The target is an RNA-binding S4 domain-containing protein from Hyphomicrobiales, possibly one domain of a longer chain.

Target sequence: MNSGENRQRLDKWLWHARIIKTRTGAAQFIIQGHVRVNSKRVEQSAKPVGAGDVLTIAFHNRVVVLEVLACADRRGPYAEATKLYRLIEGRLGPSLETPESPD

Starting design, a nanobody: EVQLVESGGGLVQPGGSLRLSCAASDYTFSTYSMGWYRQAPGKGREFVAAISRGGRTAYADSVKGRFTISRDNSKNTVYLQMNSLRAEDTAVYYCAAFGWDKGFKRYWGQGTQVTVSS

Structure prediction before any mutation:
Amino acid sequence: MNSGENRQRLDKWLWHARIIKTRTGAAQFIIQGHVRVNSKRVEQSAKPVGAGDVLTIAFHNRVVVLEVLACADRRGPYAEATKLYRLIEGRLGPSLETPESPD
Amino acid sequence: EVQLVESGGGLVQPGGSLRLSCAASDYTFSTYSMGWYRQAPGKGREFVAAISRGGRTAYADSVKGRFTISRDNSKNTVYLQMNSLRAEDTAVYYCAAFGWDKGFKRYWGQGTQVTVSS
Repeated sequence: MNSGENRQRLDKWLWHARIIKTRTGAAQFIIQGHVRVNSKRVEQSAKPVGAGDVLTIAFHNRVVVLEVLACADRRGPYAEATKLYRLIEGRLGPSLETPESPD
Repeated sequence: EVQLVESGGGLVQPGGSLRLSCAASDYTFSTYSMGWYRQAPGKGREFVAAISRGGRTAYADSVKGRFTISRDNSKNTVYLQMNSLRAEDTAVYYCAAFGWDKGFKRYWGQGTQVTVSS
């Protein structure tokens, strides 16, 4: 049996990993230029990502760097989601999942 | 240092249309992702639409199918075509620009009022 895809759309991955609260919010972040994959700006919300990819994500007033460890087939509870990545730099916070008001 | 100026707001009846424009003052317009946000009285500012440098778009669920964002890099301008307007679309609409220039930068316009009322 095939274990499924080793890569997943960036917007879906961000949503599954609970980095962004909604799939629509994830697409918004990507289109607005908030995300780099392996140091390259990404504009395509469908950009495939998988284990080993390094994401740089610009939230309000801070930048988070993480490494993708796995792709999930669902948006599971927090305990499952945190296993999908390794934080390299920065901190994740609850208020950063949705684009917010200006500085 | 991007300066953004919105225009095209006004009073419109439900079901009507408006087209908002946002002119940018900077030759580097083509390097920014652009977006529209809105803020109704007593509420926080909310996302409406975004367009990447290459023209890929995203929309809030509440406006999908009714609003269309576009850009014209030769005129340093982003547009929001708003069709089938409803009372709940009443808000100040803000243009925003996003880019990486010694870190991630966000720029906001002054806003333009859209009022949907019969």

Every structure and every binding outcome described here is a computer prediction; none has been measured in an assay.

Candidate 1 carries one replacement, F98->R, in CDR3 of the binder, and is compared with the starting design, which serves as the first working design. It is predicted to diminish binding. F98 lies against Q32, at the end of a target helix. With arginine there, the model finds no placement it trusts, so the new contacts are unknown. A likely reason is the loss of a flat aromatic surface against Q32, which a charged, flexible chain replaces poorly. The working design stays as it is.

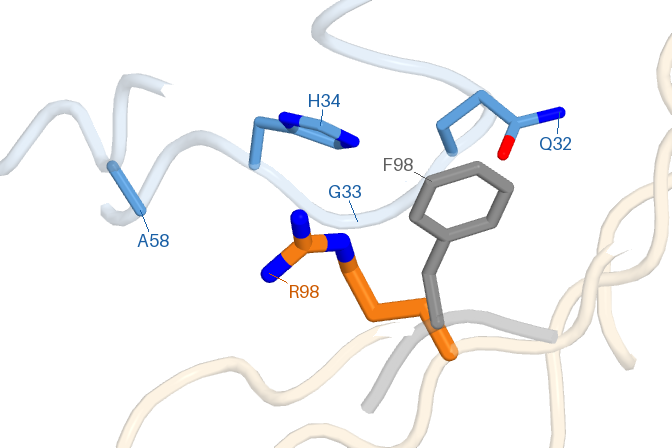
Close-up of F98->R, with the old side chain in gray, the new one in orange and target residues Q32, G33, H34 and A58 in blue. The close-ups each come from a single predicted structure, whose polar contacts are dashed; the description keeps to bonds found in a majority of the models.

Candidate 2 combines S33->G in CDR1 with F104->I in CDR3. Predicted affinity is lower than for the working design, which is kept. S33 hydrogen-bonds through its side chain to the backbone of the target's I31 and Q32, and also touches Q32. F104 fills a different spot, against G33, H34 and A58. Glycine has no side chain to make the first set of bonds, and isoleucine has no aromatic ring, so either change could plausibly hurt. The pair cannot be split from this result, and no reliable pose shows what the new residues do.

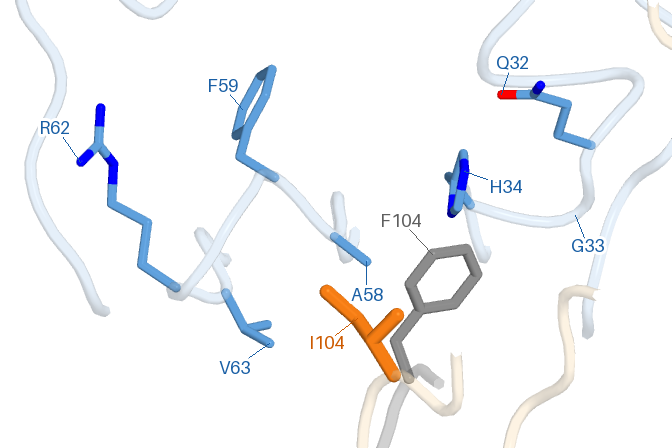
Close-up of F104->I, with target residues including Q32, G33, H34 and A58.

Candidate 3 has G54->I, in CDR2. The replacement is predicted to diminish binding, and the working design is unchanged. G54 has no side chain; its backbone hydrogen-bonds to E43 in a target loop. The model gives no dependable position for isoleucine. The probable problem is bulk, since a branched side chain now has to fit where the working design has none.

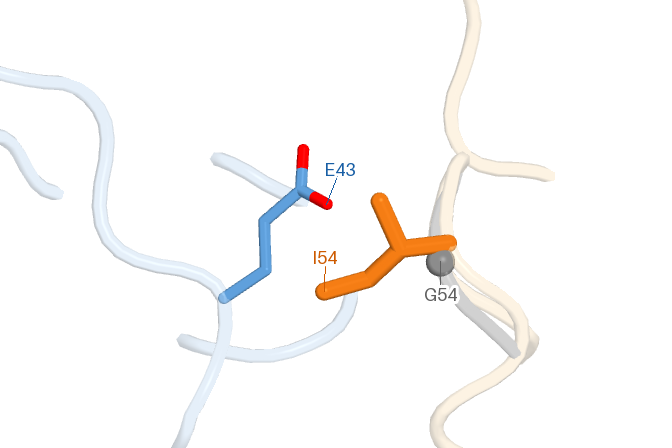
Close-up of G54->I beside target residue E43.

Candidate 4 joins R56->N in CDR2 to F104->L in CDR3. Binding is again predicted to be weaker, so neither replacement is carried forward. In the working design R56 rests on the target's Q44, while F104 covers G33, H34 and A58. Asparagine is shorter and uncharged, and leucine is greasy but not aromatic. Without a trustworthy pose, and with two changes made together, the loss cannot be assigned to either one here.

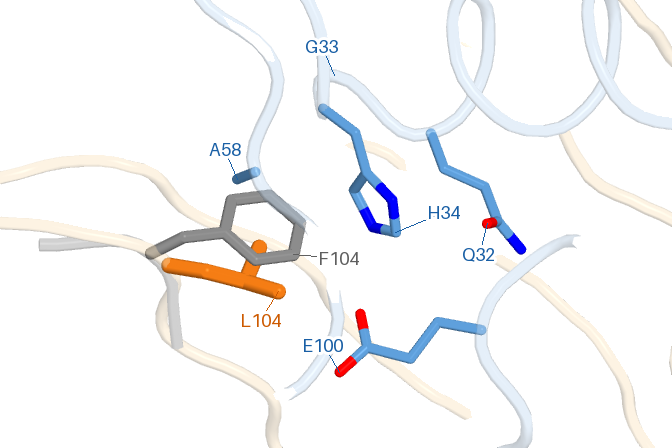
Close-up of F104->L, with target residues including Q32, G33, H34 and A58.

Candidate 5 carries F104->L alone. Predicted affinity is lower than for the working design, which stands. This separates one half of the previous pair: the leucine is enough to cause a loss by itself, though what asparagine at position 56 contributes remains open. F104 sits against G33, H34 and A58, and the pose with leucine is too uncertain to read. Leucine keeps the hydrophobic character, so the inference is that the broad, flat ring matters here, perhaps most beside the ring of H34.

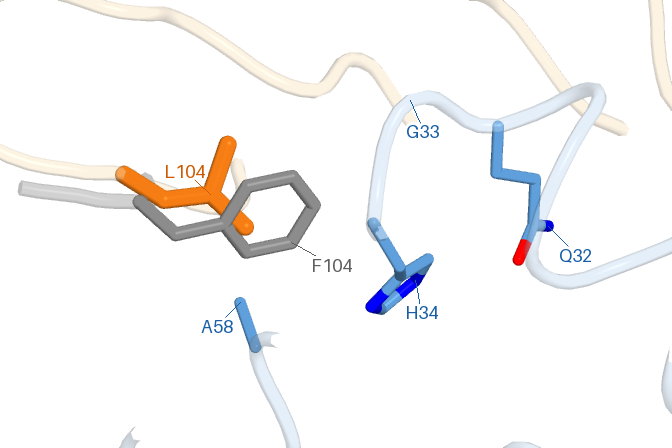
Close-up of F104->L laid onto the earlier design's pose, with target residues Q32, G33, H34 and A58.

Candidate 6 pairs R56->Q in CDR2 with F98->P in CDR3. It is predicted to diminish binding, and the working design remains in place. R56 lies on Q44 and F98 on Q32, both on the target. Glutamine removes the positive charge; proline removes the aromatic ring and stiffens the loop. Arginine at position 98 already fares worse alone, so the proline is a reasonable suspect, but this pair does not prove it. The model offers no firm new contacts for either residue.

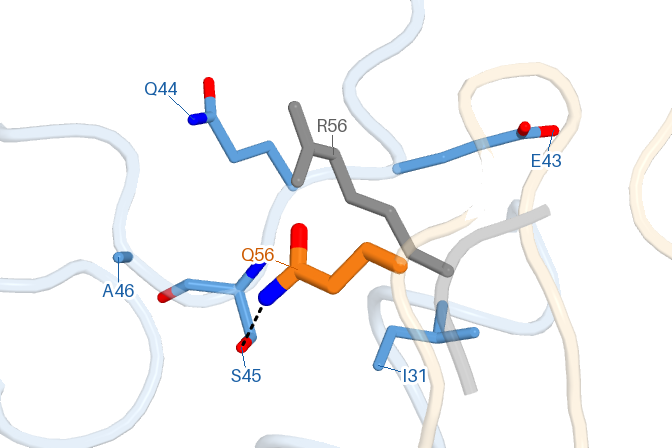
Close-up of R56->Q, with target residues I31, E43, Q44, S45 and A46.

Candidate 7 has R53->S, in CDR2. Predicted affinity drops, and arginine is retained. R53 forms a salt bridge with the target's E43 and also lies against R41, whose like charge is close by. Serine is short and neutral, so it cannot make that salt bridge. Losing the charge pair is the simplest explanation, and it suggests that the attraction to E43 outweighs any repulsion from R41. No confident pose is available for the serine version.

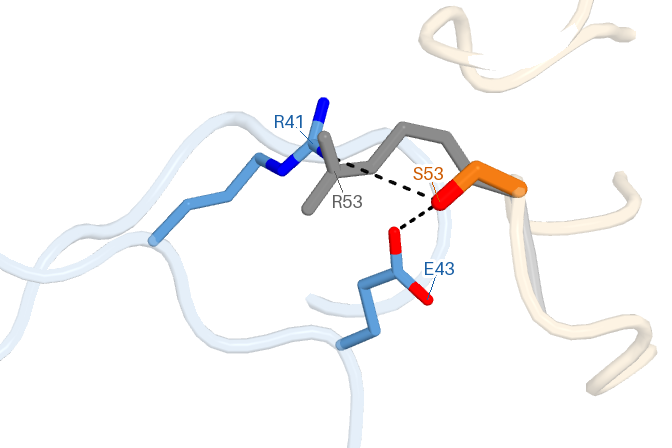
Close-up of R53->S, with target residues R41 and E43.

Candidate 8 brings together S33->Y in CDR1 and S52->A in CDR2. The combination is predicted to diminish binding and is not kept. S33 hydrogen-bonds to the backbone of I31 and Q32; S52 touches I31 and E43 and hydrogen-bonds to E43. Tyrosine is far larger than serine, while alanine gives up the hydroxyl. Crowding at 33 and lost polarity at 52 are both possible causes, and nothing here tells them apart. The positions of the new side chains are not reliably predicted.

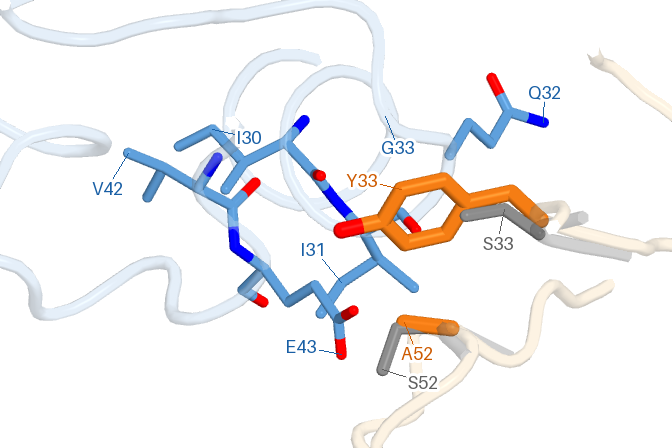
Close-up of S33->Y and S52->A laid onto the earlier design's pose, with target residues including I31, Q32 and E43.

Candidate 9 carries S52->H, in CDR2. Predicted affinity is lower, and serine stays in the working design. The small S52 touches I31 and hydrogen-bonds to E43. Histidine is also polar, so polarity alone does not appear to be enough; its larger ring may not fit between the binder and these two target residues. That remains a guess, because the model does not settle on a pose.

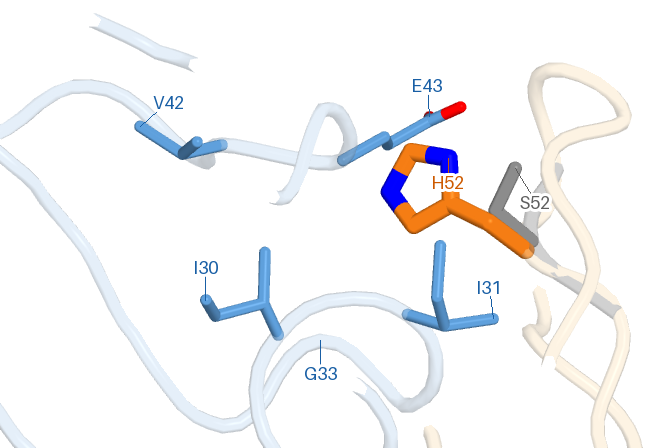
Close-up of S52->H laid onto the earlier design's pose, with target residues including I31, G33 and E43.

Candidate 10 combines S33->L in CDR1 with G54->D in CDR2. Binding is predicted to be weaker than in the working design, which does not change. Leucine cannot replace the side-chain hydrogen bonds that S33 makes to the backbone of I31 and Q32. Aspartate places a negative charge near the target's E43, where G54 offers only its backbone. Each change has a plausible cost, but the two are tested only together and their new contacts are unresolved.

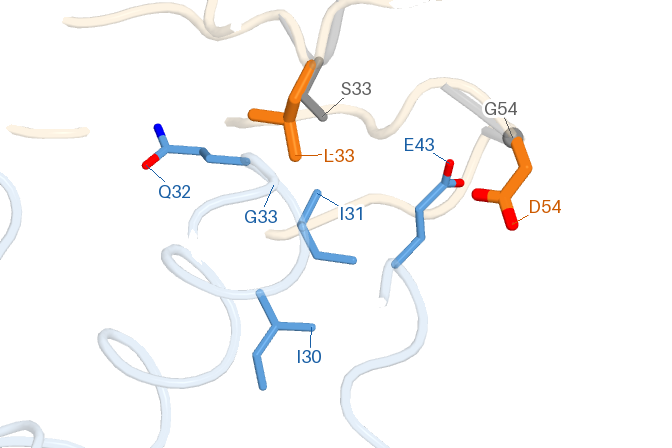
Close-up of S33->L and G54->D laid onto the earlier design's pose, with target residues including I31, Q32 and E43.

Candidate 11 has I51->G, in CDR2. It is predicted to diminish binding, and isoleucine is kept. I51 makes only marginal contact with the target's I31, so the contacts do not account for the loss. Glycine removes the whole side chain and makes the backbone more flexible, which may disturb the loop that carries S52, R53 and G54. No trusted pose exists to check this.

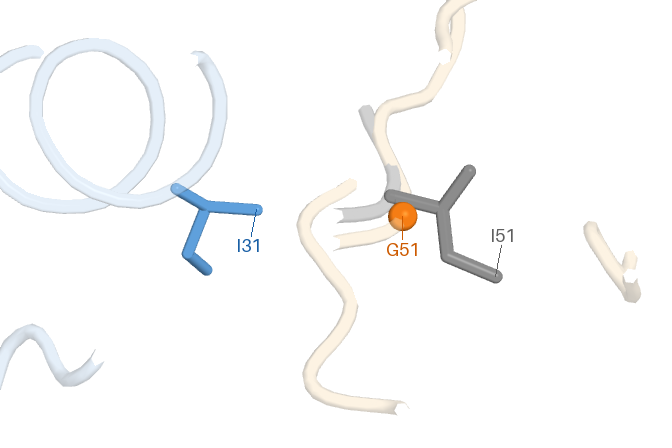
Close-up of I51->G beside target residue I31.

Candidate 12 carries F98->D, in CDR3. Predicted affinity is lower, and phenylalanine remains. F98 covers Q32 on the target, and the model cannot place aspartate with confidence. Since arginine also does worse here alone, the sign of the charge is probably not the issue; both replacements lack the aromatic surface.

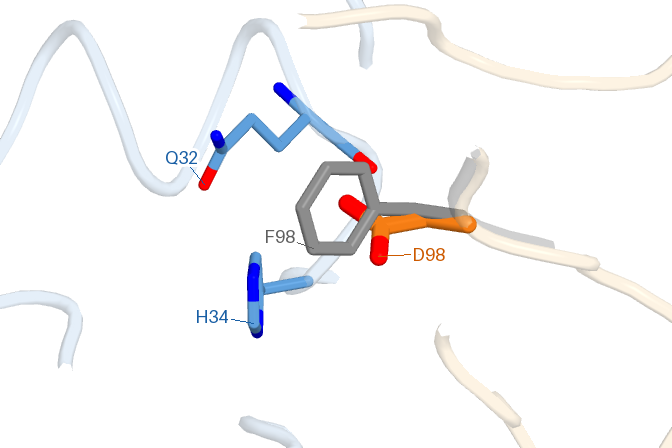
Close-up of F98->D laid onto the earlier design's pose, with target residues Q32 and H34.

Candidate 13 has R56->E, in CDR2. It is predicted to boost binding, and E56 enters the working design. Where R56 only rests on Q44, E56 touches both I31 and Q44 and hydrogen-bonds to S45, through that residue's backbone and its side chain. There is a price nearby: S52 and the backbone of G54 lose their hydrogen bonds to E43, and A58 of the binder leaves I31. The likely gain is that a shorter, acidic side chain suits the polar S45 better than arginine does.

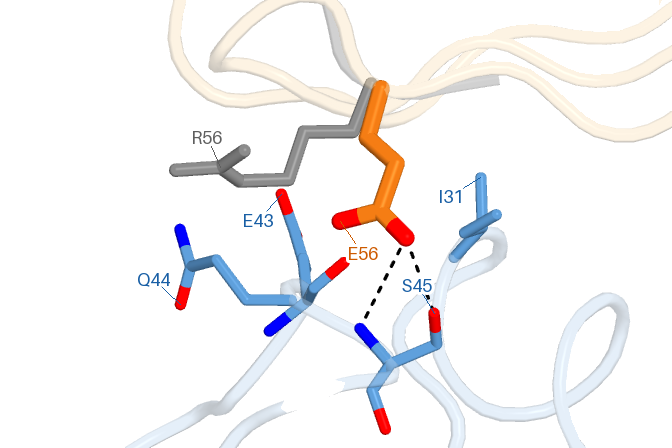
Close-up of R56->E, with target residues I31, E43, Q44 and S45.

Candidate 14 adds Y32->N in CDR1 and Y59->T in CDR2 to the design with E56. Predicted affinity is higher, and both replacements are carried forward. The contacts do not explain why. Y32 has no steady contact with the target, and N32 only grazes R41; Y59 grazes T24, and T59 touches nothing consistently. Elsewhere, A50 withdraws from Q32, R53 from R41 and E56 from Q44. The gain belongs to the pair, with no way to divide it.

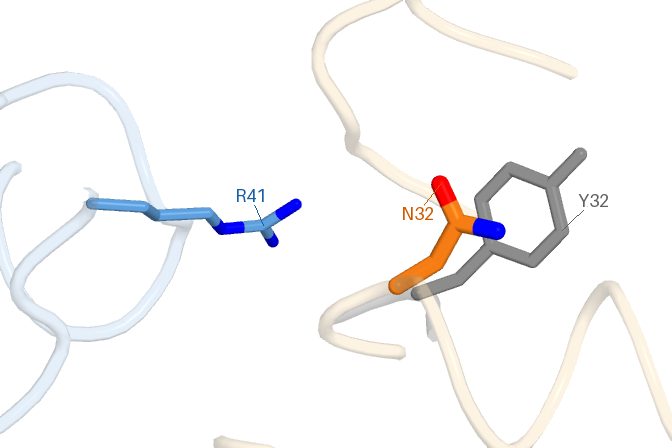
Close-up of Y32->N beside target residue R41.

Candidate 15 has R106->Y, in CDR3. The replacement is predicted to boost binding, and Y106 joins the working design. Just before this change, R106 lies against P102 in a target loop. Y106 instead contacts H34 and hydrogen-bonds to it. Tyrosine offers both an aromatic ring and a polar hydroxyl, a combination that plausibly suits a histidine neighbor better than a long positive chain.

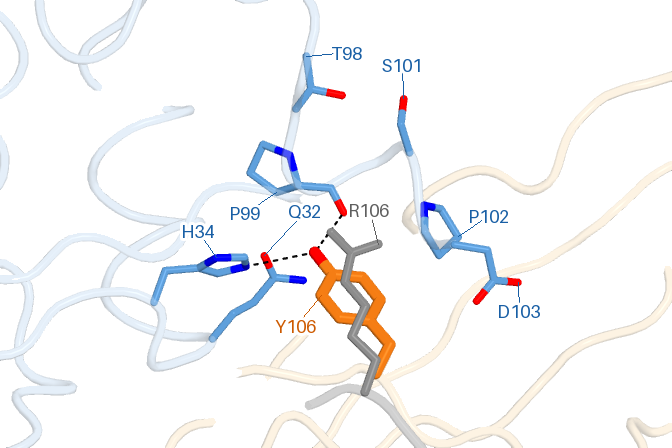
Close-up of R106->Y, with target residues including Q32, H34, P99 and P102.

Candidate 16 carries W100->H, in CDR3. It is predicted to diminish binding by a wide margin, and tryptophan stays. W100 hydrogen-bonds to the backbone of G33 and lies across R36, R41 and A58. H100 keeps the bond to G33 and the contact with both arginines, and even adds hydrogen bonds to them, but it no longer reaches A58. Around it, F98 loses Q32, and F104 loses G33 and H34. S33, F47 and A58 of the binder pick up some contacts, evidently without compensating. The smaller ring probably covers too little surface to hold this region together.

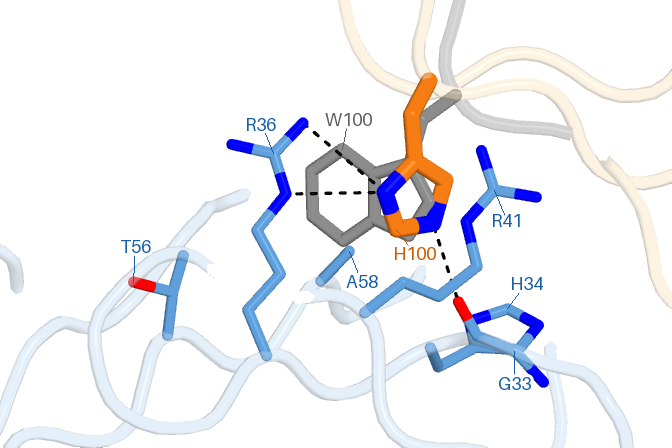
Close-up of W100->H, with target residues including G33, R36, R41 and A58.

The overall best is therefore the design from candidate 15, with Y32->N, R56->E, Y59->T and R106->Y relative to the start. Its predicted affinity is far higher than the starting design's, and its modelled interface is held with moderate confidence.

Final design: EVQLVESGGGLVQPGGSLRLSCAASDYTFSTNSMGWYRQAPGKGREFVAAISRGGETATADSVKGRFTISRDNSKNTVYLQMNSLRAEDTAVYYCAAFGWDKGFKYYWGQGTQVTVSS

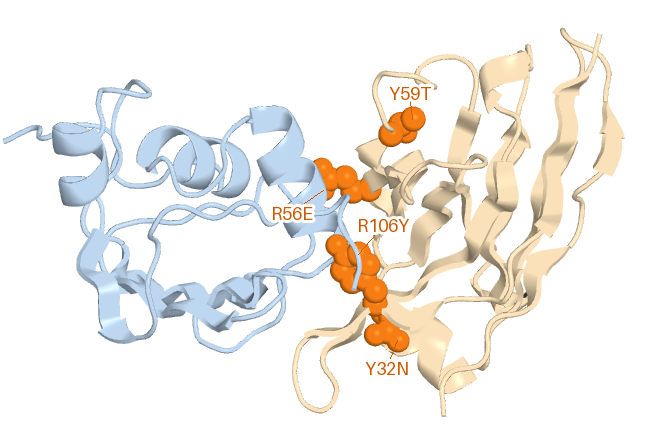
The whole final complex, with the target in pale blue, the binder in pale orange and the side chains that differ from the start as orange spheres.

The predictions favor a binder that meets this target with aromatic residues in CDR3 and small or charged ones in CDR2. W100, F104 and F98 form the aromatic part, covering the surface from Q32 through H34 to R36, R41 and A58. W100 calls for a large ring, as histidine costs a great deal even with extra hydrogen bonds. F104 should stay aromatic: leucine alone is worse, and isoleucine fails in a pair. F98 tolerates neither arginine nor aspartate, and proline does no better in company. At 106, tyrosine is favored over arginine for its contact with H34.

The loop from R41 to S45 asks for matched polarity. R53 should keep its positive charge for E43, and E56 is favored for its hydrogen bonds to S45; asparagine and glutamine at 56 are seen only in losing pairs, so their own effects are unknown. Position 52 favors serine over the bulkier histidine, with alanine untested alone. Position 54 favors glycine over isoleucine, and aspartate there is doubtful but not isolated. S33 is best left as a small, hydrogen-bonding residue, although glycine, tyrosine and leucine all fail alongside second changes that may share the blame. I51 is worth keeping despite its slight contact. The benefit of N32 and T59 is predicted only for the two together, and its cause remains unclear.